# Fitting a minibinder to a HigB toxin

A tryptophan sits on a strand of our target, a HigB family toxin from a type II toxin-antitoxin system. It shares the binding site with a tyrosine, several other nonpolar side chains and a scattering of charged ones.

Target sequence: MADETKPKRNHLISRKKFREFVAGHPGTDRDLETFVAWCKIVERADWRNFADVRETFPHADLIGDQVCFNLGGNKYRVLAGIDYRADKPAWVYVEMVLTHKEYDNL

The binder has 64 residues, with two helices joined by a loop.

Starting binder: MTEFQRAEYAAQFAFYRNLRKLFARKPPDGNSPEDIAEMDRIFNEKQDKFQALLAEARRLEAAR

Here is the predicted structure of the unmutated complex.
């Protein structure tokens, strides 16, 4: 049952990408809590535009049609697509998770 | 980064750009648990199929 009177909150789709990243990058499982914390922060936020994103994560960058988040200090980049919706929760798509080195090579 | 790796990243960017365009044209209507679950299912299904194609491409590249 949805509660239509609550403030809108982001829908994160999905945490699976982080598990896949860890499986492909030995040693990164020690940072799983960092990934989970990012997910929880996103799901609790209510983003209507990119300014709201920067309020939540001051270092987020808009790059083309994606938003880049820095995780674990400068260790990881998360590239996300965000569909801002006027009267509905934003949908945040976790599209790529990369090391900073992988990102710099793009 | 190898030419194959660069092509792989380009394919990922194109895949997600197209998926976002598809969802933007016909988004689910509500915030119901059912709508959220349906979006998760569709996104994960399409992502899983795409990742399987990438895995096969990686296997073929390694056999060259």
């Amino acid at each position: 049952m949805a509660d239509e009177t609550k403030p809108k909150r982001n829908h994160l789709i999905s945490r699976k990408k982080f598990r896949e990243f860890v499986a492909g990058h030995p040693g990164t499982d020690r940072d799983l809590e960092t990934f989970v914390a990012w997910c929880k922060i996103v799901e609790r936020a209510d983003w209507r535009n990119f300014a709201d994103v920067r309020e939540t994560f001051p270092h987020a960058d808009l790059i083309g049609d994606q938003v880049c988040f820095n995780l674990g200090g400068n260790k990881y980049r998360v590239l996300a697509g965000i569909d801002y919706r006027a009267d509905k929760p934003a949908w945040v798509y976790v599209e790529m998770v990369l090391t900073h080195k992988e990102y710099d090579n793009l | 980064m190898t030419e194959f790796q660069r092509a792989e990243y380009a394919a990922q960017f194109a895949f997600y750009r197209n998926l976002r365009k598809l969802f933007a044209r016909k988004p689910p209507d509500g915030n119901s648990p059912e709508d959220i679950a349906e979006m998760d299912r569709i996104f994960n299904e399409k992502q899983d199929k795409f990742q399987a194609l990438l895995a096969e491409a990686r296997r073929l590249e390694a056999a060259r």

All structures and outcomes here are computed, not measured. Each design edits the best binder so far, called the template, and is compared with it.

## Along both helices

After Q47D, does the binder hold the target more or less avidly?

Result: Far more avidly, the prediction says. Q47, on the binder's second helix, only grazes target K16, K17 and V94. Aspartate rests against K17 and forms a salt bridge with it, which probably outweighs having the target's negative E20 nearby. This design becomes the template.

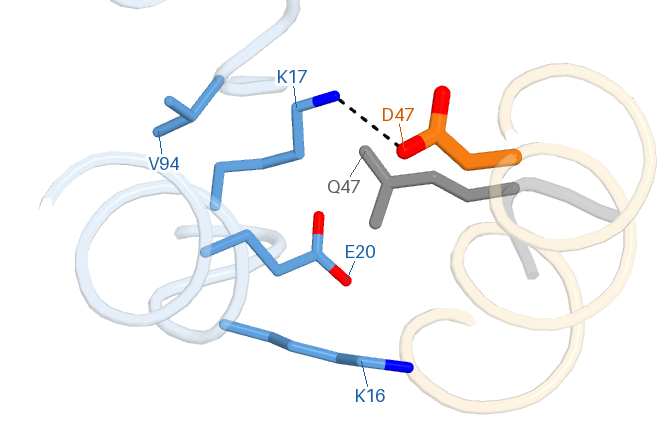
Q47D, with the old side chain gray, the new one orange, and target K16, K17, E20 and V94 blue. Here and below, any dashes link polar atoms that lie close in one sampled model; the description keeps to bonds found in a majority of the models.

Would Y16N/I36L be a step backward?

Result: Yes, predicted binding worsens. On the first helix, asparagine keeps tyrosine's contacts with target E95, including a hydrogen bond to its backbone, but loses the hydrogen bond to K17 and the packing against M96. On the second, leucine retains target H11 but not W91. Either edit could be responsible, and neither is kept.

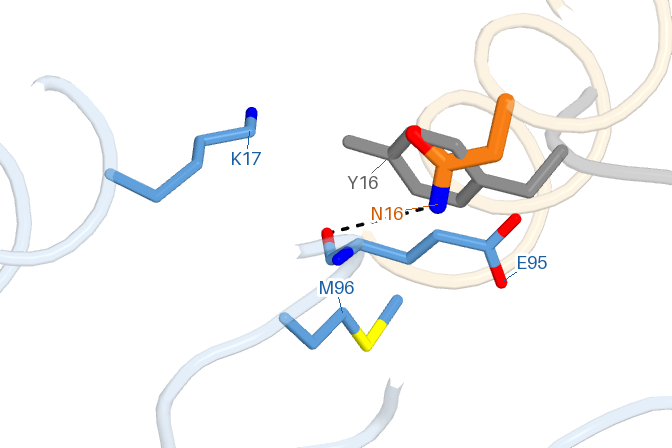
Y16N beside target K17, E95 and M96.

What is N44W likely to do to binding?

Result: It is expected to diminish it greatly. N44, on the second helix, hydrogen-bonds to target S14. Tryptophan trades that bond for packing against target I13, S14 and K16, while binder M39 loses touch with target I13 and Y93. The bulky ring may crowd a spot suited to a small polar group. Asparagine stays.

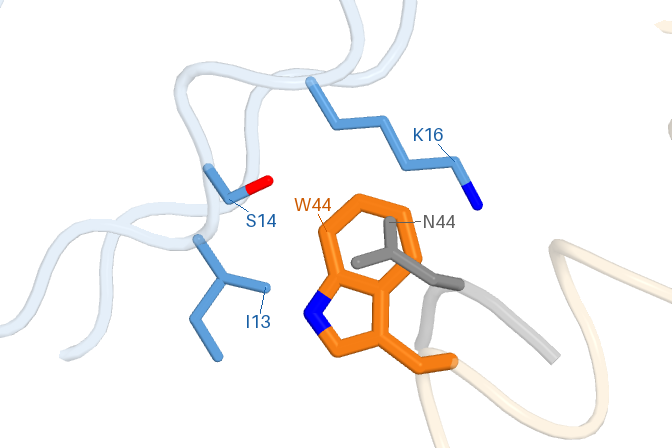
N44W beside target I13, S14 and K16.

## The first helix and the loops

Would Q12M disrupt binding?

Result: No, modelled binding looks undisturbed. Glutamine and methionine, flexible chains of similar length, both lie against target M96, and the greasier one brings no evident benefit. The template is unchanged.

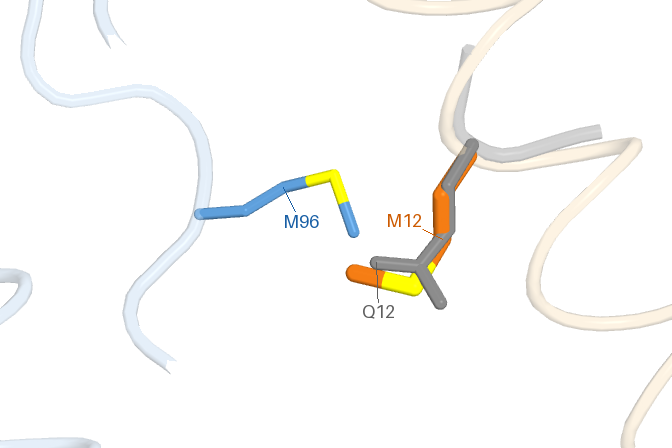
Q12M beside target M96.

Does Y9T/F23L reduce affinity for the target?

Result: No, it raises predicted affinity. Binder Y9 touches target M96, L98 and L106, whereas threonine reaches only L106. Farther along the first helix, leucine takes over phenylalanine's contact with target Y93. Elsewhere, the backbone of binder G30 gains a hydrogen bond to target H11, but other loop bonds vanish. The contacts do not clearly explain the gain or single out either edit. Both enter the template.

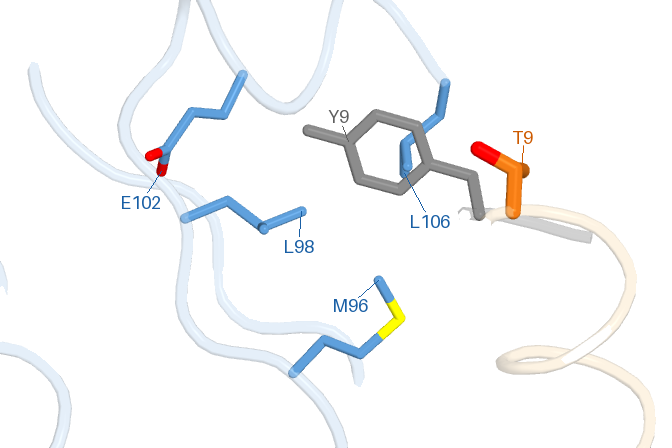
Y9T beside target M96, L98, E102 and L106.

If T9L/D29Y were made, would binding suffer?

Result: Yes, binding is predicted to suffer. Leucine meets target L106 as threonine does. In the connecting loop, position 29 keeps its backbone hydrogen bond to target R85 and adds one to K88. Removing a negative charge near those positive residues may be the cost, though the edits cannot be separated. Both are dropped.

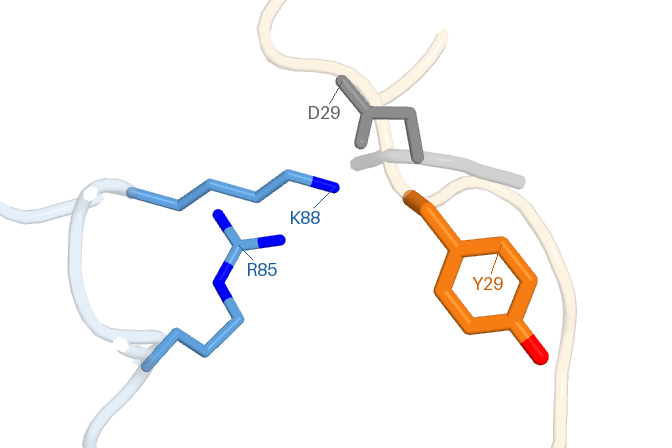
D29Y beside target R85 and K88.

After L23E, is the target bound more or less avidly?

Result: Far less avidly, as modelled. Leucine leans on target Y93, but glutamate finds no lasting partner. Since phenylalanine also packs here, the aromatic ring seems to want a nonpolar neighbor, whereas a carboxylate is costly to pull out of water. The template keeps leucine.

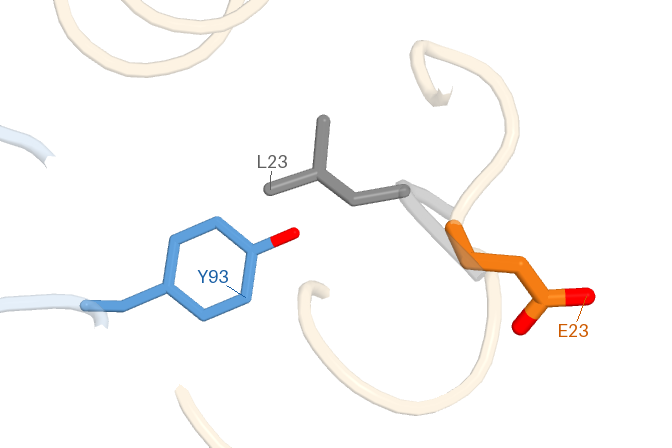
L23E beside target Y93.

Would Q12F set this binder back?

Result: Yes, computed binding weakens. Phenylalanine contacts target M96 just as glutamine and methionine do, so the contacts leave the decline unexplained. Perhaps a rigid ring fits less easily than either flexible chain. Glutamine remains.

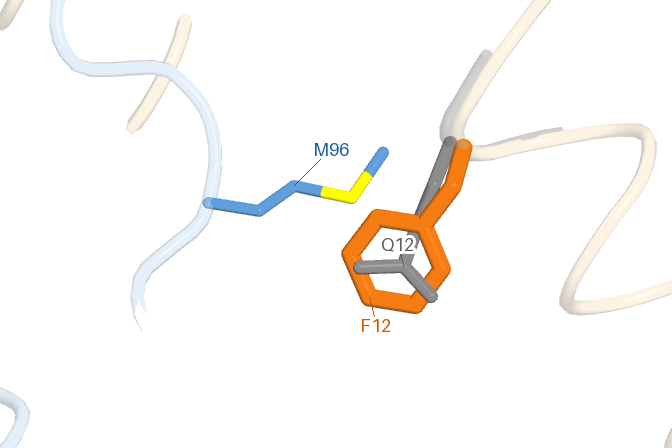
Q12F beside target M96.

What is M1P/N31D likely to do to binding?

Result: Enhance it, by prediction. Binder N31 hydrogen-bonds to target R85. Aspartate makes that a salt bridge, hydrogen-bonds to target H11, and nestles against H11 and P89, although binder G30 gives up its own bond to H11. At the chain's start, methionine has no steady partner and proline merely brushes target N105. The new charge is the likelier cause, but it is not tested alone. Both edits are carried forward.

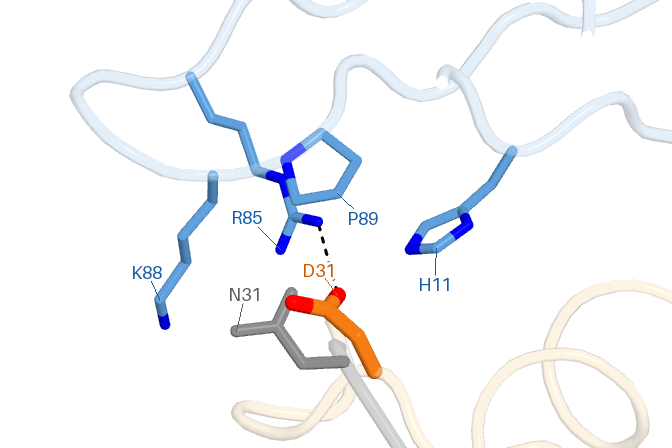
N31D beside target H11, R85, K88 and P89.

Would D31E disrupt binding?

Result: No, predicted binding is about the same. The longer glutamate loses the packing against target H11 and P89, yet preserves the H11 hydrogen bond and the R85 salt bridge. That suggests the polar links matter more than a snug fit. The template retains aspartate.

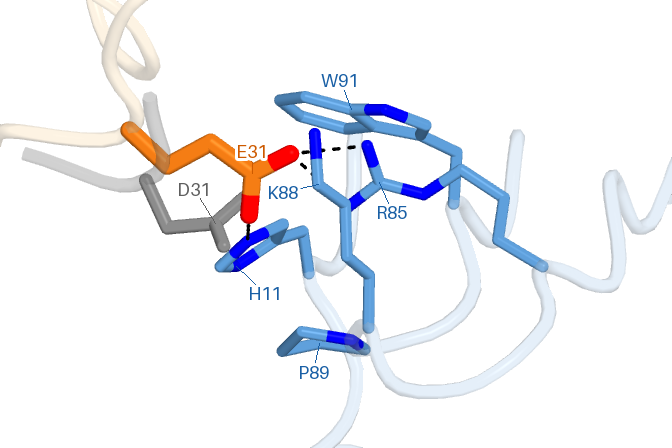
D31E beside target H11, R85, K88, P89 and W91.

## Across the target's strands and their edges

Does R17Y/L23F reduce affinity?

Result: No, computed affinity stays about as it is. Binder R17 forms a salt bridge with target D65, which tyrosine hardly reaches, while phenylalanine replaces leucine against target Y93. Unless the edits offset each other, the bridge is dispensable and either nonpolar residue serves at 23. Neither edit is adopted.

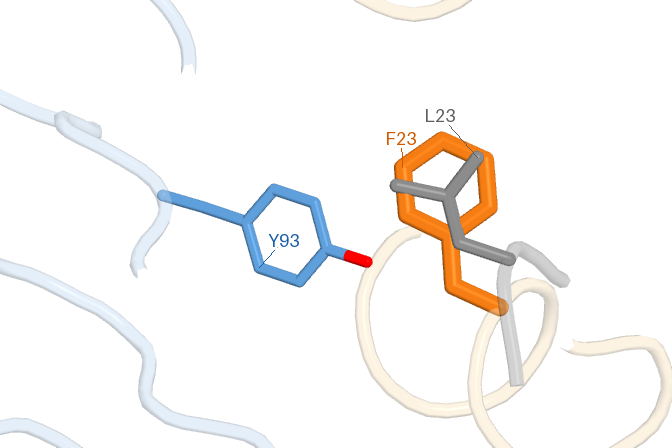
L23F beside target Y93.

If F43L were made, would binding suffer?

Result: Yes, it is expected to. From the second helix, F43 spreads across target I13, S14, K17, Y93 and E95. Leucine reaches only I13 and Y93. Being nonpolar is apparently not enough here, as the broad ring covers surface that the smaller side chain cannot. Phenylalanine stays.

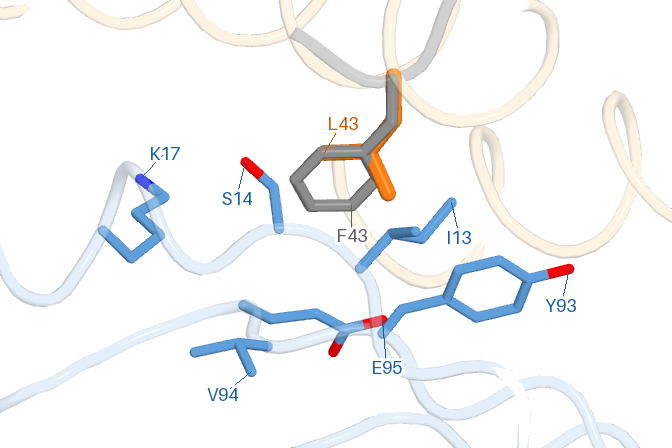
F43L beside target I13, S14, K17, Y93, V94 and E95.

After F13V/D48V, does the binder bind more or less avidly?

Result: Apparently neither, as modelled binding looks unchanged. Binder F13 rests on target Q66, and binder D48 forms a salt bridge with target K16. The valines scarcely touch either partner. D48 also lies near the target's E20, so relief from repulsion might offset the lost bridge. The template stands.

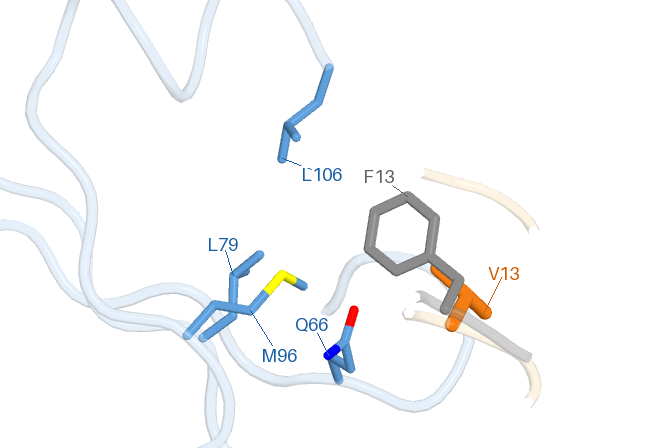
F13V beside target Q66, L79, M96 and L106.

Would Y16R/R20K be a step backward?

Result: Yes, predicted binding declines. Arginine at 16 keeps the contacts with target E95 but loses M96, and it replaces the hydrogen bond to target K17 with a like charge nearby. Lysine at 20 gives up salt bridges to target D65 and E95 and hydrogen-bonds to the backbone of I82. Either change could plausibly hurt, and both are set aside.

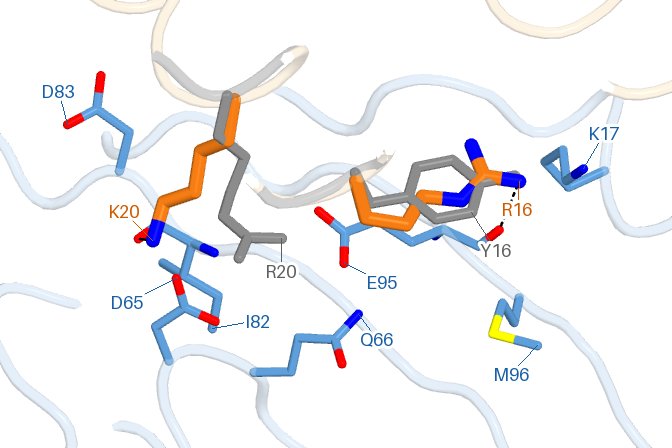
Y16R/R20K among target K17, D65, Q66, I82, D83, E95 and M96.

What is R20V likely to do to binding?

Result: Little or nothing, the prediction suggests. Valine still touches target Y93 but loses G81 and the salt bridges to D65 and E95. Such bridges can be worth little, because water also satisfies charges well. This points to Y16R as the problem in the previous design, though lysine at 20 is never tested alone. Arginine remains.

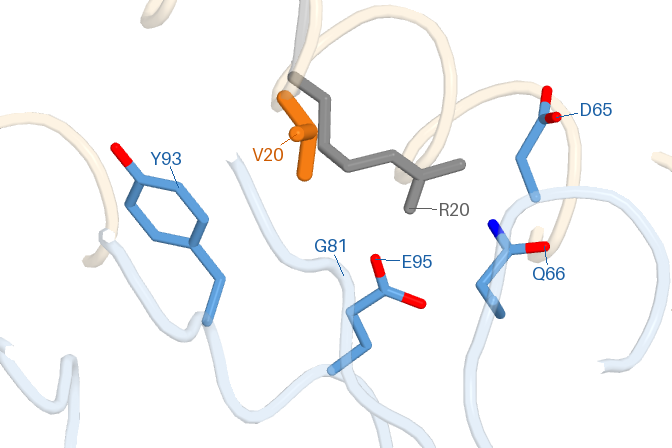
R20V beside target D65, Q66, G81, Y93 and E95.

Would P27F disrupt binding?

Result: No, it enhances computed binding. This loop proline has no stable target contact, and phenylalanine only skims target W91. Elsewhere, some packing is lost, but binder G30 gains a backbone hydrogen bond to target W91, binder D31 a salt bridge with target K88, and binder D40 a hydrogen bond to the backbone of target S14. Removing proline's constraint may let the loop settle differently. The edit is kept.

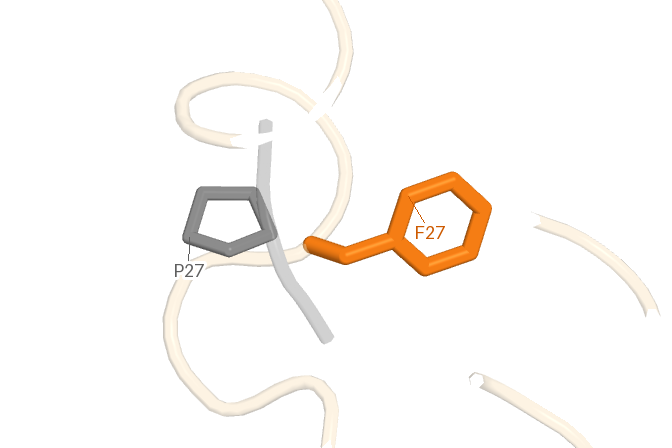
P27F, with no target residue close enough to be drawn.

## The whole interface

The best design carries M1P/Y9T/F23L/P27F/N31D/Q47D. It is predicted to bind far better than the start, and its interface is modelled with confidence.

Final binder: PTEFQRAETAAQFAFYRNLRKLLARKFPDGDSPEDIAEMDRIFNEKDDKFQALLAEARRLEAAR

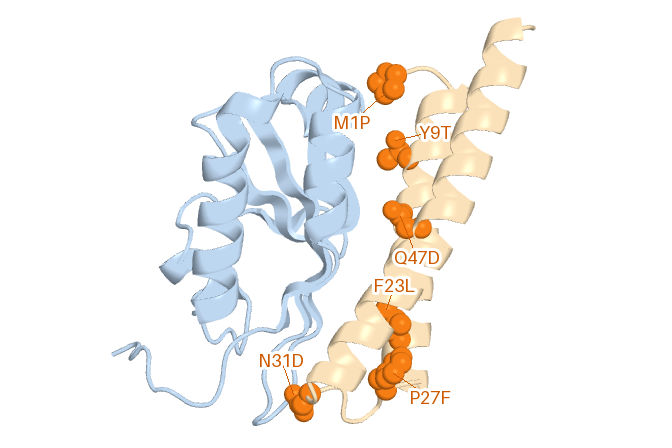
The final complex, with the target pale blue, the binder pale orange and side chains that differ from the start as orange spheres.

The predictions favor nonpolar cover for the target's strands: phenylalanine at binder position 43, over target I13 and Y93, and leucine or perhaps phenylalanine at 23, against Y93. Around that patch they favor acids facing the target's positive charges, above all aspartate at 47 opposite K17, and probably either acid at 31 near R85. They also prefer asparagine at 44 for its hydrogen bond to target S14, and phenylalanine over proline at 27. Keeping binder Y16 and D29 looks sensible, although that evidence comes from paired edits.

The predictions most strongly disfavor glutamate at 23 and tryptophan at 44, and they also discourage phenylalanine at 12 and shrinking 43 to leucine. Binder positions 13, 17, 20 and 48 appear more forgiving, even where an edit removes a salt bridge.